# Tuning a minibinder against Metallopeptidase toxin 4

A tryptophan on the target's first helix is the landmark of this site, and side chains from several helices of the starting binder gather around it. The target is Metallopeptidase toxin 4 from Paenibacillus, possibly just one domain of it, and the binder is a 73-residue miniprotein. All structures here are models, and computation, not experiment, decides whether a change strengthens, weakens or preserves binding.

Target sequence: MQNSLLRHWRVKRLKLRIWNRRLQESLREIAAEFGPSIACSVHVRWGPFFGGSMTVGRRLRRAKIMIQLPYDGYLTANERQVLSRYSLKKTMLPYFILYHEAAHLLEIMPYIGSADLHGLKRHVAAHRRLAAEAASSPSPAYRDLAFEEEADRYAYRMIVKNRRQAG

Starting binder: MSLSRRRRRNRLYKGSPAQEYYEDIGEDFERTLLRDMRTGRISTVEEQKAFIRAVAARYGLEPAYAGLLRELD

Modelled complex:
């Protein structure tokens, strides 16, 4: 009872499952860095552009990294800049995004380790305020914010480390 | 406001405003397409393409969806 209408979307879903598996494996390799008190997972979705985000539950026990992949690999100027700056192949962008978001989780580990929810809330609110200001202004650009630059540098170091292993 | 958007407001979300916006678009696209295919509101390739074009036009994202439309040809 399959019709050809759904075949296209089954192929898309298979591709997402492959990426989800690859990214989960990479996340597992660094899971010890988050400590035993928080479990981090990764979920991959289709969307218009490459992108990522990270959420933490209020009990500070679970974190989720969401990675968005474009339907046909569409690259914005932002992705082209990352590829050029770090000499990366396009196929490395999902890993770069994973490690970028993992860096944000690592940045907040002091709040998690001390169970400081109010401190974490203030930290996140301050970063969201800076991000909103950058989005409404050409300077500083969002990627040039210090916490974004640090996350990009971490992601690059992890890519270089894993490039040796994949090699 | 989608359910996913309310959940992000109730969790500690760390992502750019642009990424948050694109996550909402992607979620609304996937949820609506799957629902309409399941209920038969979208039942042909032409109806799928029309839905995709409408989403792209609504958000000004035609370049991001162009390849998807070609794949359905």
């Amino acid at each position: 009872m399959q019709n050809s209408l759904l075949r296209h979307w089954r192929v898309k879903r298979l591709k997402l499952r492959i990426w989800n598996r690859r990214l989960q494996e990479s996340l597992r390799e660094i899971a010890a860095e988050f400590g035993p008190s928080i479990a981090c997972s990764v979920h991959v979705r289709w969307g218009p552009f490459f992108g990522g985000s990270m959420t933490v539950g209020r009990r500070l026990r679970r974190a989720k990294i969401m990675i968005q992949l474009p339907y046909d690999g569409y690259l914005t100027a932002n992705e082209r800049q990352v590829l050029s700056r770090y000499s990366l192949k396009k196929t490395m962008l999902p890993y770069f995004i994973l490690y970028h978001e993992a860096a944000h989780l690592l940045e907040i580990m002091p709040y998690i380790g001390s169970a400081d929810l109010h401190g974490l809330k203030r930290h996140v609110a301050a970063h969201r305020r800076l991000a909103a200001e950058a989005a409404s202004s050409p300077s500083p650009a969002y990627r040039d914010l210090a916490f974004e630059e640090e996350a990009d540098r971490y992601a690059y170091r992890m890519i270089v480390k894993n490039r040796r292993q994949a090699g | 406001m989608s359910l996913s958007r309310r959940r992000r407001r109730n969790r500690l979300y760390k992502g750019s405003p642009a990424q948050e916006y694109y996550e909402d678009i992607g979620e609304d696209f996937e949820r609506t397409l799957l629902r309409d295919m399941r209920t038969g509101r979208i039942s042909t390739v032409e109806e799928q393409k029309a839905f995709i074009r409408a989403v792209a036009a609504r958000y000004g994202l035609e370049p991001a969806y162009a390849g998807l439309l070609r794949e359905l040809d």

The binder's short strand pairs with the target's strand at Met54 and Val56, while its second and fourth helices cover the target's Trp9, Pro48, Phe49 and Tyr71. Each mutant is built on the current lead, initially the starting binder, and compared with it.

## Leucine 12 to methionine

In this binder, leucine 12 to methionine is predicted to reduce binding. The leucine, on the binder's strand, makes a backbone hydrogen bond to the target's Val56 and rests against its Leu120 and Lys121. Methionine reaches further, to the target's Arg58 and Leu117, but loses that bond. Strand pairing may matter more here than extra reach.

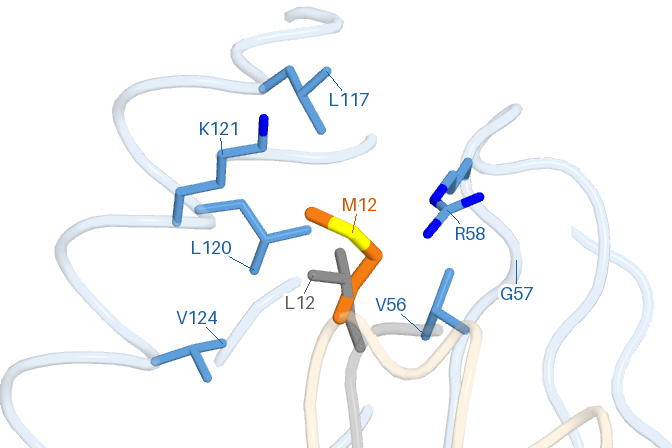
Leucine 12 to methionine near Val56, Leu117 and Leu120, with the old side chain gray, the new one orange and target residues blue. Only one of the repeated predictions is pictured each time, with dashes for its possible hydrogen bonds; the text follows the consensus of the predictions, so the two can differ.

## Glutamate 71 to isoleucine

Swapped into the current lead, glutamate 71 to isoleucine sharply impairs predicted binding. The glutamate, on the binder's fourth helix, forms a salt bridge with the target's Lys12. Isoleucine cannot pair with that charge, which may be why the mutant cannot be placed reliably on the target.

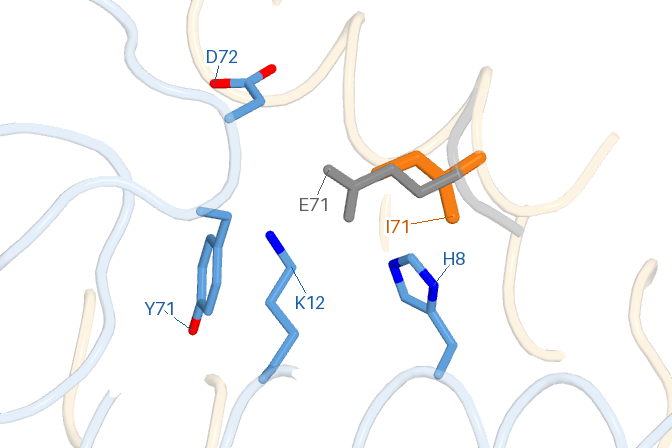
Glutamate 71 to isoleucine, with the target's His8 and Lys12.

## Arginine 11 to glutamine

Arginine 11 to glutamine likely makes a tighter binder than the current lead. The arginine, on the binder's strand, lies against the target's Val56, whereas glutamine lies against its Thr55 and hydrogen-bonds to it. Shedding a positive charge beside an arginine-rich stretch of the target may also help. This mutant becomes the current lead.

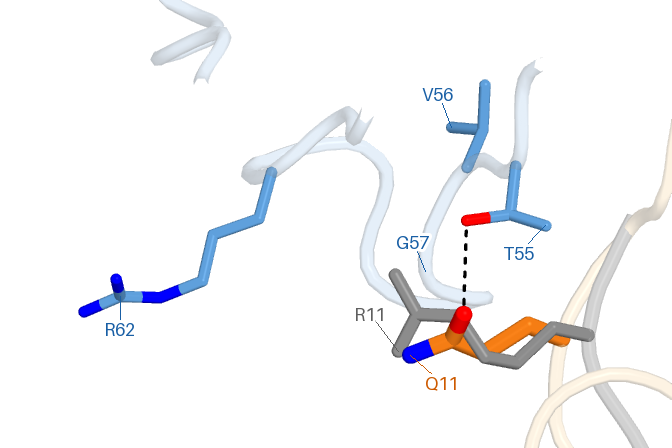
Arginine 11 to glutamine, with the target's Thr55, Val56 and Arg62.

## Lysine 14 to isoleucine

With lysine 14 to isoleucine, engagement with the target likely intensifies. Both residues pair the binder's strand with the backbone of the target's Met54. Lysine also touches the target's His104 and hydrogen-bonds to its His127; isoleucine trades these for contact with its Val124. A hydrophobic side chain presumably suits this partly nonpolar recess better than a charged one. The change is kept.

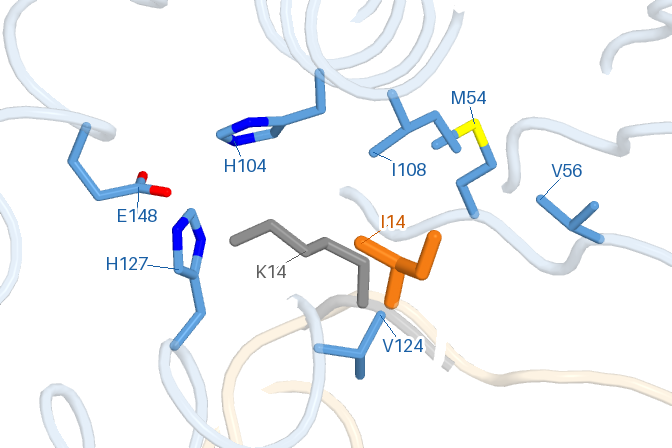
Lysine 14 to isoleucine, with the target's Met54, His104, Val124 and His127.

## Leucine 12 to isoleucine, methionine 37 to leucine, valine 45 to proline, glutamine 48 to leucine

In this binder, the four changes together are predicted to boost binding. The binder's Ile12 keeps the backbone bond to the target's Val56 and sits against its Leu117 and Leu120, letting go of Lys121 and Val124.

On the binder's second helix, Leu37 leaves the target's Trp9 for its Leu5 and Leu6, adding a backbone hydrogen bond to its Gln2. On the third helix, Pro45 only grazes the target's Leu5, which valine touched, while Leu48 settles on that leucine and gives up glutamine's hydrogen bond to Trp9. The binder's unchanged Glu30 now hydrogen-bonds to Trp9 and forms a salt bridge with the target's Arg13.

Leucine against leucine is a sensible match, but no single change can take the credit. All four carry forward.

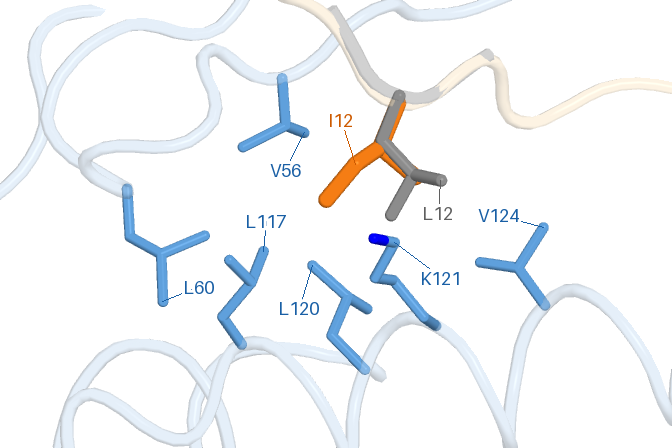
Leucine 12 to isoleucine, with the target's Val56, Leu117 and Leu120.

## Leucine 68 to proline

Introduced into the current lead, leucine 68 to proline severely impairs modelled binding. The leucine, on the binder's fourth helix, nestles against the target's Lys12 and Tyr71. With proline the binder shifts, and this position merely brushes the target's Lys90. Losing that nonpolar packing is a likely cause, and proline may also distort the helix.

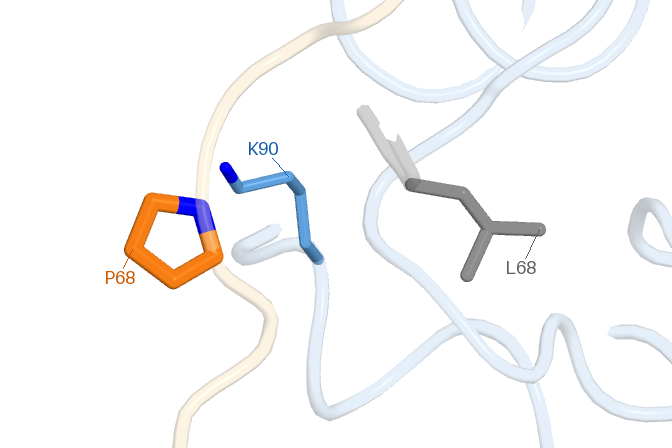
Leucine 68 to proline, with the old binder laid onto the new pose near the target's Lys90.

## Tyrosine 65 to histidine

Tyrosine 65 to histidine likely makes a much looser binder. The tyrosine, also on the fourth helix, leans on the target's Tyr71. Histidine hardly reaches the target's Asp72, and the binder moves, its Ile12 leaving the target's Leu117 and Leu120. The smaller, more polar ring seems a poor substitute in this aromatic contact.

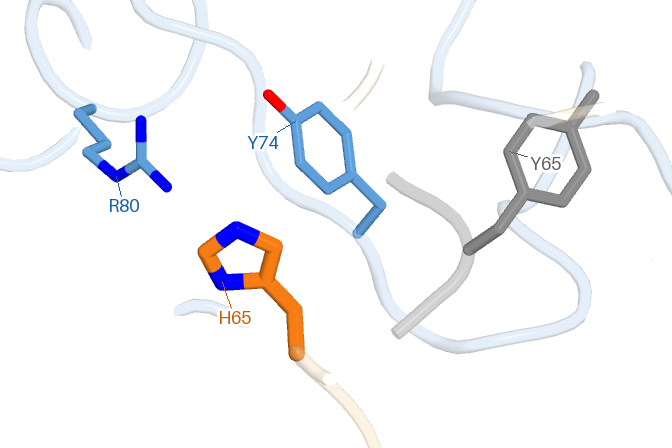
Tyrosine 65 to histidine, with the old binder laid onto the new pose near the target's Tyr74 and Arg80.

## Glutamine 11 to leucine

With glutamine 11 to leucine, engagement likely remains steady. In the current lead the glutamine rests on the target's Thr55 without its earlier hydrogen bond, and leucine does the same. That suggests the earlier gain owed more to removing arginine than to the bond. Glutamine stays.

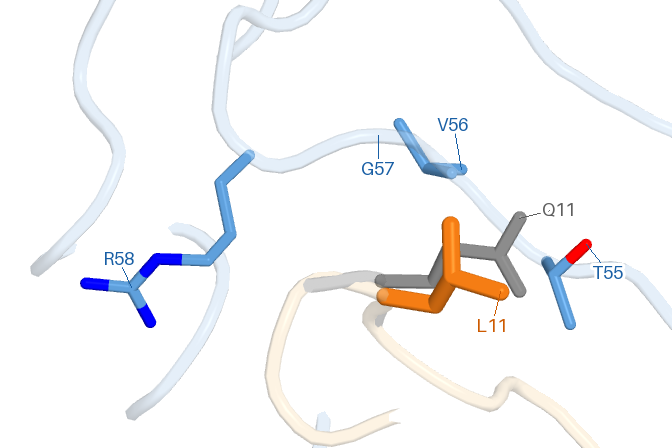
Glutamine 11 to leucine, with the target's Thr55 and Val56.

## Glutamate 30 to tryptophan

In this binder, glutamate 30 to tryptophan is expected to reduce binding. Tryptophan spreads from the binder's second helix over the target's Trp9, Trp46 and Tyr71, but forfeits the hydrogen bond to Trp9 and the salt bridge to the target's Arg13. The binder's Phe29 also loses touch with Trp9. The added aromatic surface apparently does not repay those losses.

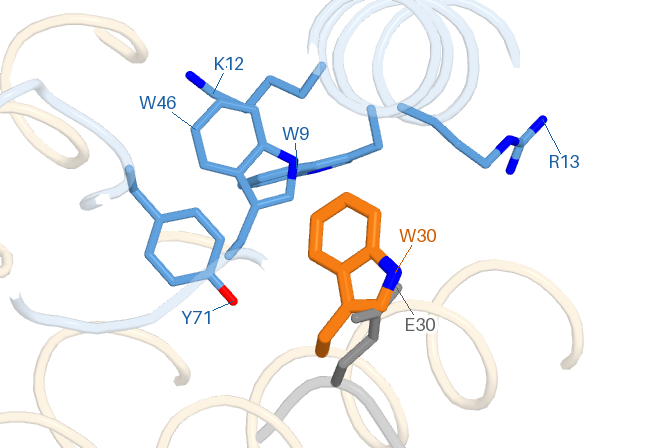
Glutamate 30 to tryptophan, with the target's Trp9, Arg13, Trp46 and Tyr71.

## Arginine 9 to glutamate

Swapped into the current lead, arginine 9 to glutamate leaves predicted binding essentially unaltered. On the binder's first helix, either side chain scarcely meets the target's Arg58, so even a charge reversal probably has little to act on. Arginine stays.

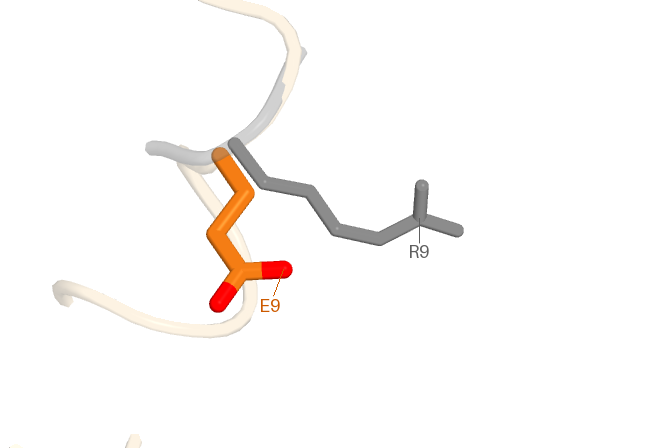
Arginine 9 to glutamate, with no target residue close enough to draw.

## Leucine 68 to glutamine

Leucine 68 to glutamine likely loosens binding greatly. The binder shifts, and glutamine lands on the target's Tyr74 instead of its Lys12 and Tyr71. Glutamine is comfortable in helices, so this result and the proline one together point to a need for leucine's nonpolar side chain.

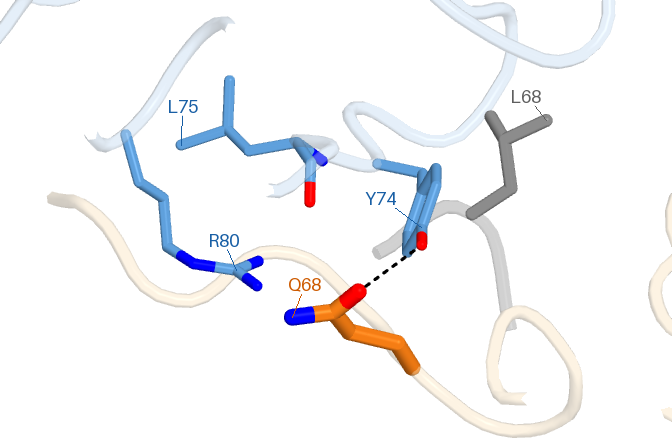
Leucine 68 to glutamine, with the old binder laid onto the new pose near the target's Tyr74 and Leu75.

## Tyrosine 13 to glutamine, phenylalanine 29 to tyrosine, serine 43 to leucine, alanine 66 to asparagine

This mutant's engagement likely fades dramatically, and no dependable placement emerges. In the current lead, the binder's Tyr13 covers the target's Ser53, and its Phe29 contacts the target's Trp9 and Tyr71. The binder's Ser43 and Ala66 are peripheral. The two aromatic positions are the natural suspects, but their effects cannot be separated from the rest.

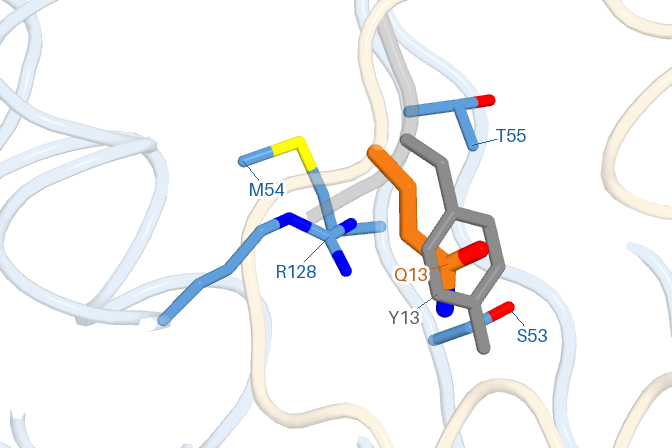
Tyrosine 13 to glutamine, with the target's Ser53, Thr55 and Arg128.

## Tyrosine 13 to tryptophan, glutamate 20 to glutamine, arginine 38 to tyrosine, alanine 64 to methionine

In this binder, these changes greatly reduce predicted binding. The binder's Trp13 adds the target's Thr55 to the Ser53 contact, and its Met64 adds the target's Tyr74 to Pro48 and Phe49. However, the binder's Gln20 loses the salt bridge to the target's Arg128, and its Tyr38 loses the backbone hydrogen bond to the target's Gln2. The polar losses may outweigh the added packing, though no change is isolated.

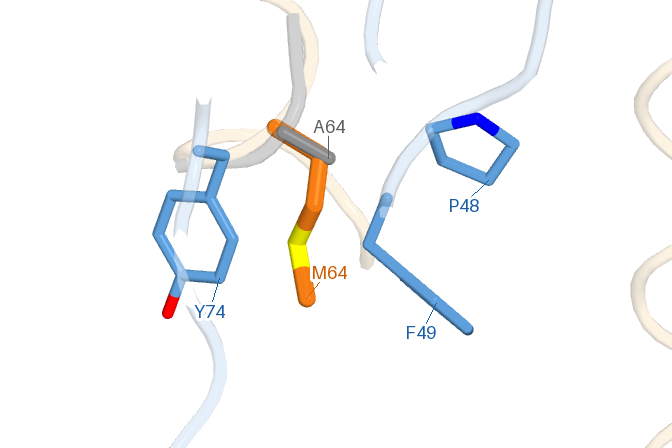
Alanine 64 to methionine, with the target's Pro48, Phe49 and Tyr74.

## Asparagine 10 to phenylalanine, serine 16 to proline, proline 63 to glutamate, alanine 64 to glycine

Put into the current lead, this set badly impairs computed binding. The binder's Phe10 gains a backbone bond to the target's Arg58, its Pro16 keeps contact with the target's Tyr142, and its Glu63 adds a hydrogen bond to the target's Tyr74. Its Gly64, lacking alanine's methyl group, all but leaves the target's Pro48 and Phe49. That gap could contribute, as could the binder's Gly15 and Pro17 releasing the target's Arg128.

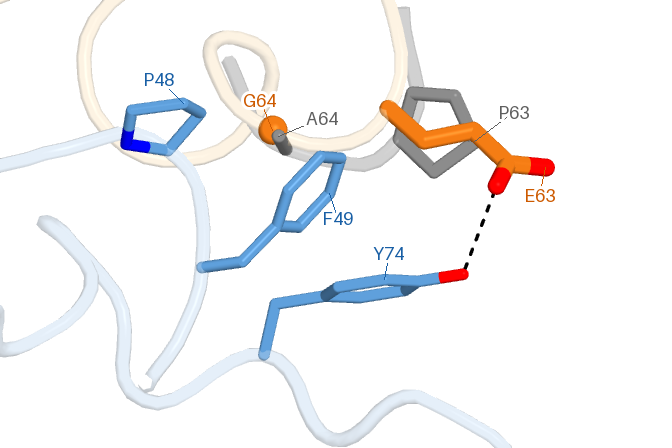
Alanine 64 to glycine and proline 63 to glutamate, with the target's Pro48, Phe49 and Tyr74.

## Serine 43 to alanine, alanine 64 to valine, tyrosine 65 to histidine, glycine 67 to tyrosine

Together these likely make a far looser binder. Position 43 stays peripheral, but the binder shifts. Its Val64 leaves the target's Pro48 and Phe49, its Tyr67 loses glycine's backbone bond to the target's Asp72, and its His65 ends up by the target's Ala135. Histidine 65 alone already causes a large predicted loss, so we learn little about the others.

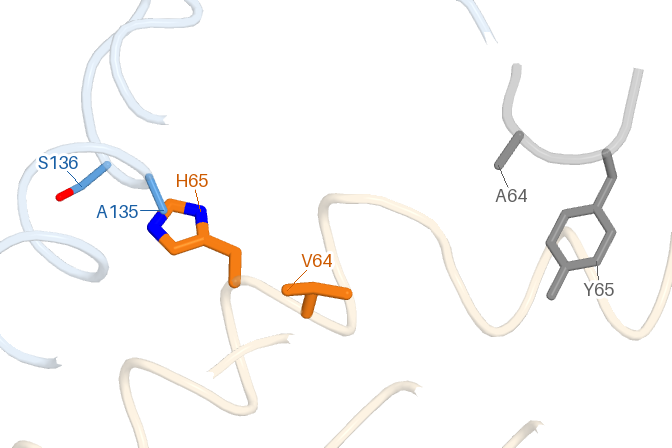
Alanine 64 to valine and tyrosine 65 to histidine, with the old binder laid onto the new pose near the target's Ala135 and Ser136.

## Isoleucine 14 to phenylalanine

With isoleucine 14 to phenylalanine, engagement likely holds steady. The ring preserves the backbone bond to the target's Met54 and the contact with its Val124, and also reaches its His104, Ile108 and His127. The recess seems to accept extra bulk without rewarding it. Isoleucine stays.

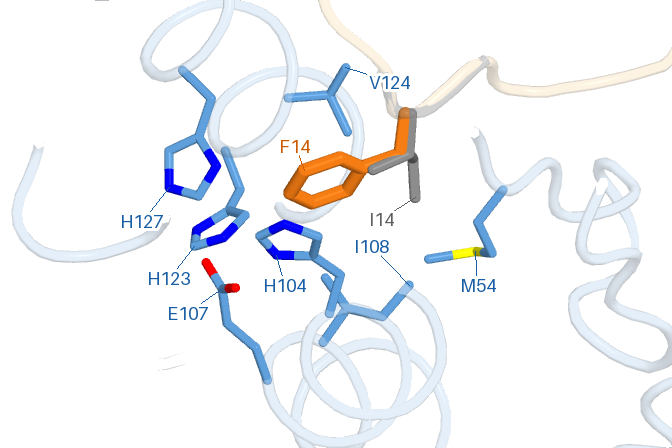
Isoleucine 14 to phenylalanine, with the target's Met54, His104, Ile108, Val124 and His127.

## What this target wants

The best design carries Gln11, Ile12, Ile14, Leu37, Pro45 and Leu48. It has a confidently modelled interface and is predicted to bind far better than the starting binder.

Final binder: MSLSRRRRRNQIYIGSPAQEYYEDIGEDFERTLLRDLRTGRISTPEELKAFIRAVAARYGLEPAYAGLLRELD

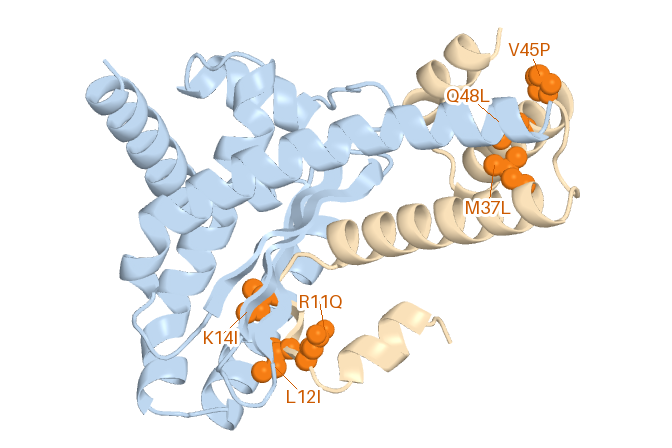
The final complex, with the target pale blue, the binder pale orange and side chains that differ from the start as orange spheres.

The predictions favor a binder strand paired with the target's Met54 and Val56, with an uncharged residue at binder position 11, a branched aliphatic one at 12 and a hydrophobic one at 14. They also favor keeping the binder's Tyr65 and Leu68 against the target's Tyr71, and its Glu30 and Glu71 opposite the target's Arg13 and Lys12.

Support is weaker for positions changed only in groups: the binder's Leu37 and Leu48 against the target's Leu5, its Phe29 on the target's Trp9, its Glu20 facing the target's Arg128, and its Ala64 against the target's Pro48 and Phe49.

The models discourage trading salt bridges for hydrophobic bulk, loosening the strand pairing, and putting histidine at binder position 65 or proline or glutamine at 68. Touching more of the target does not by itself improve predicted binding.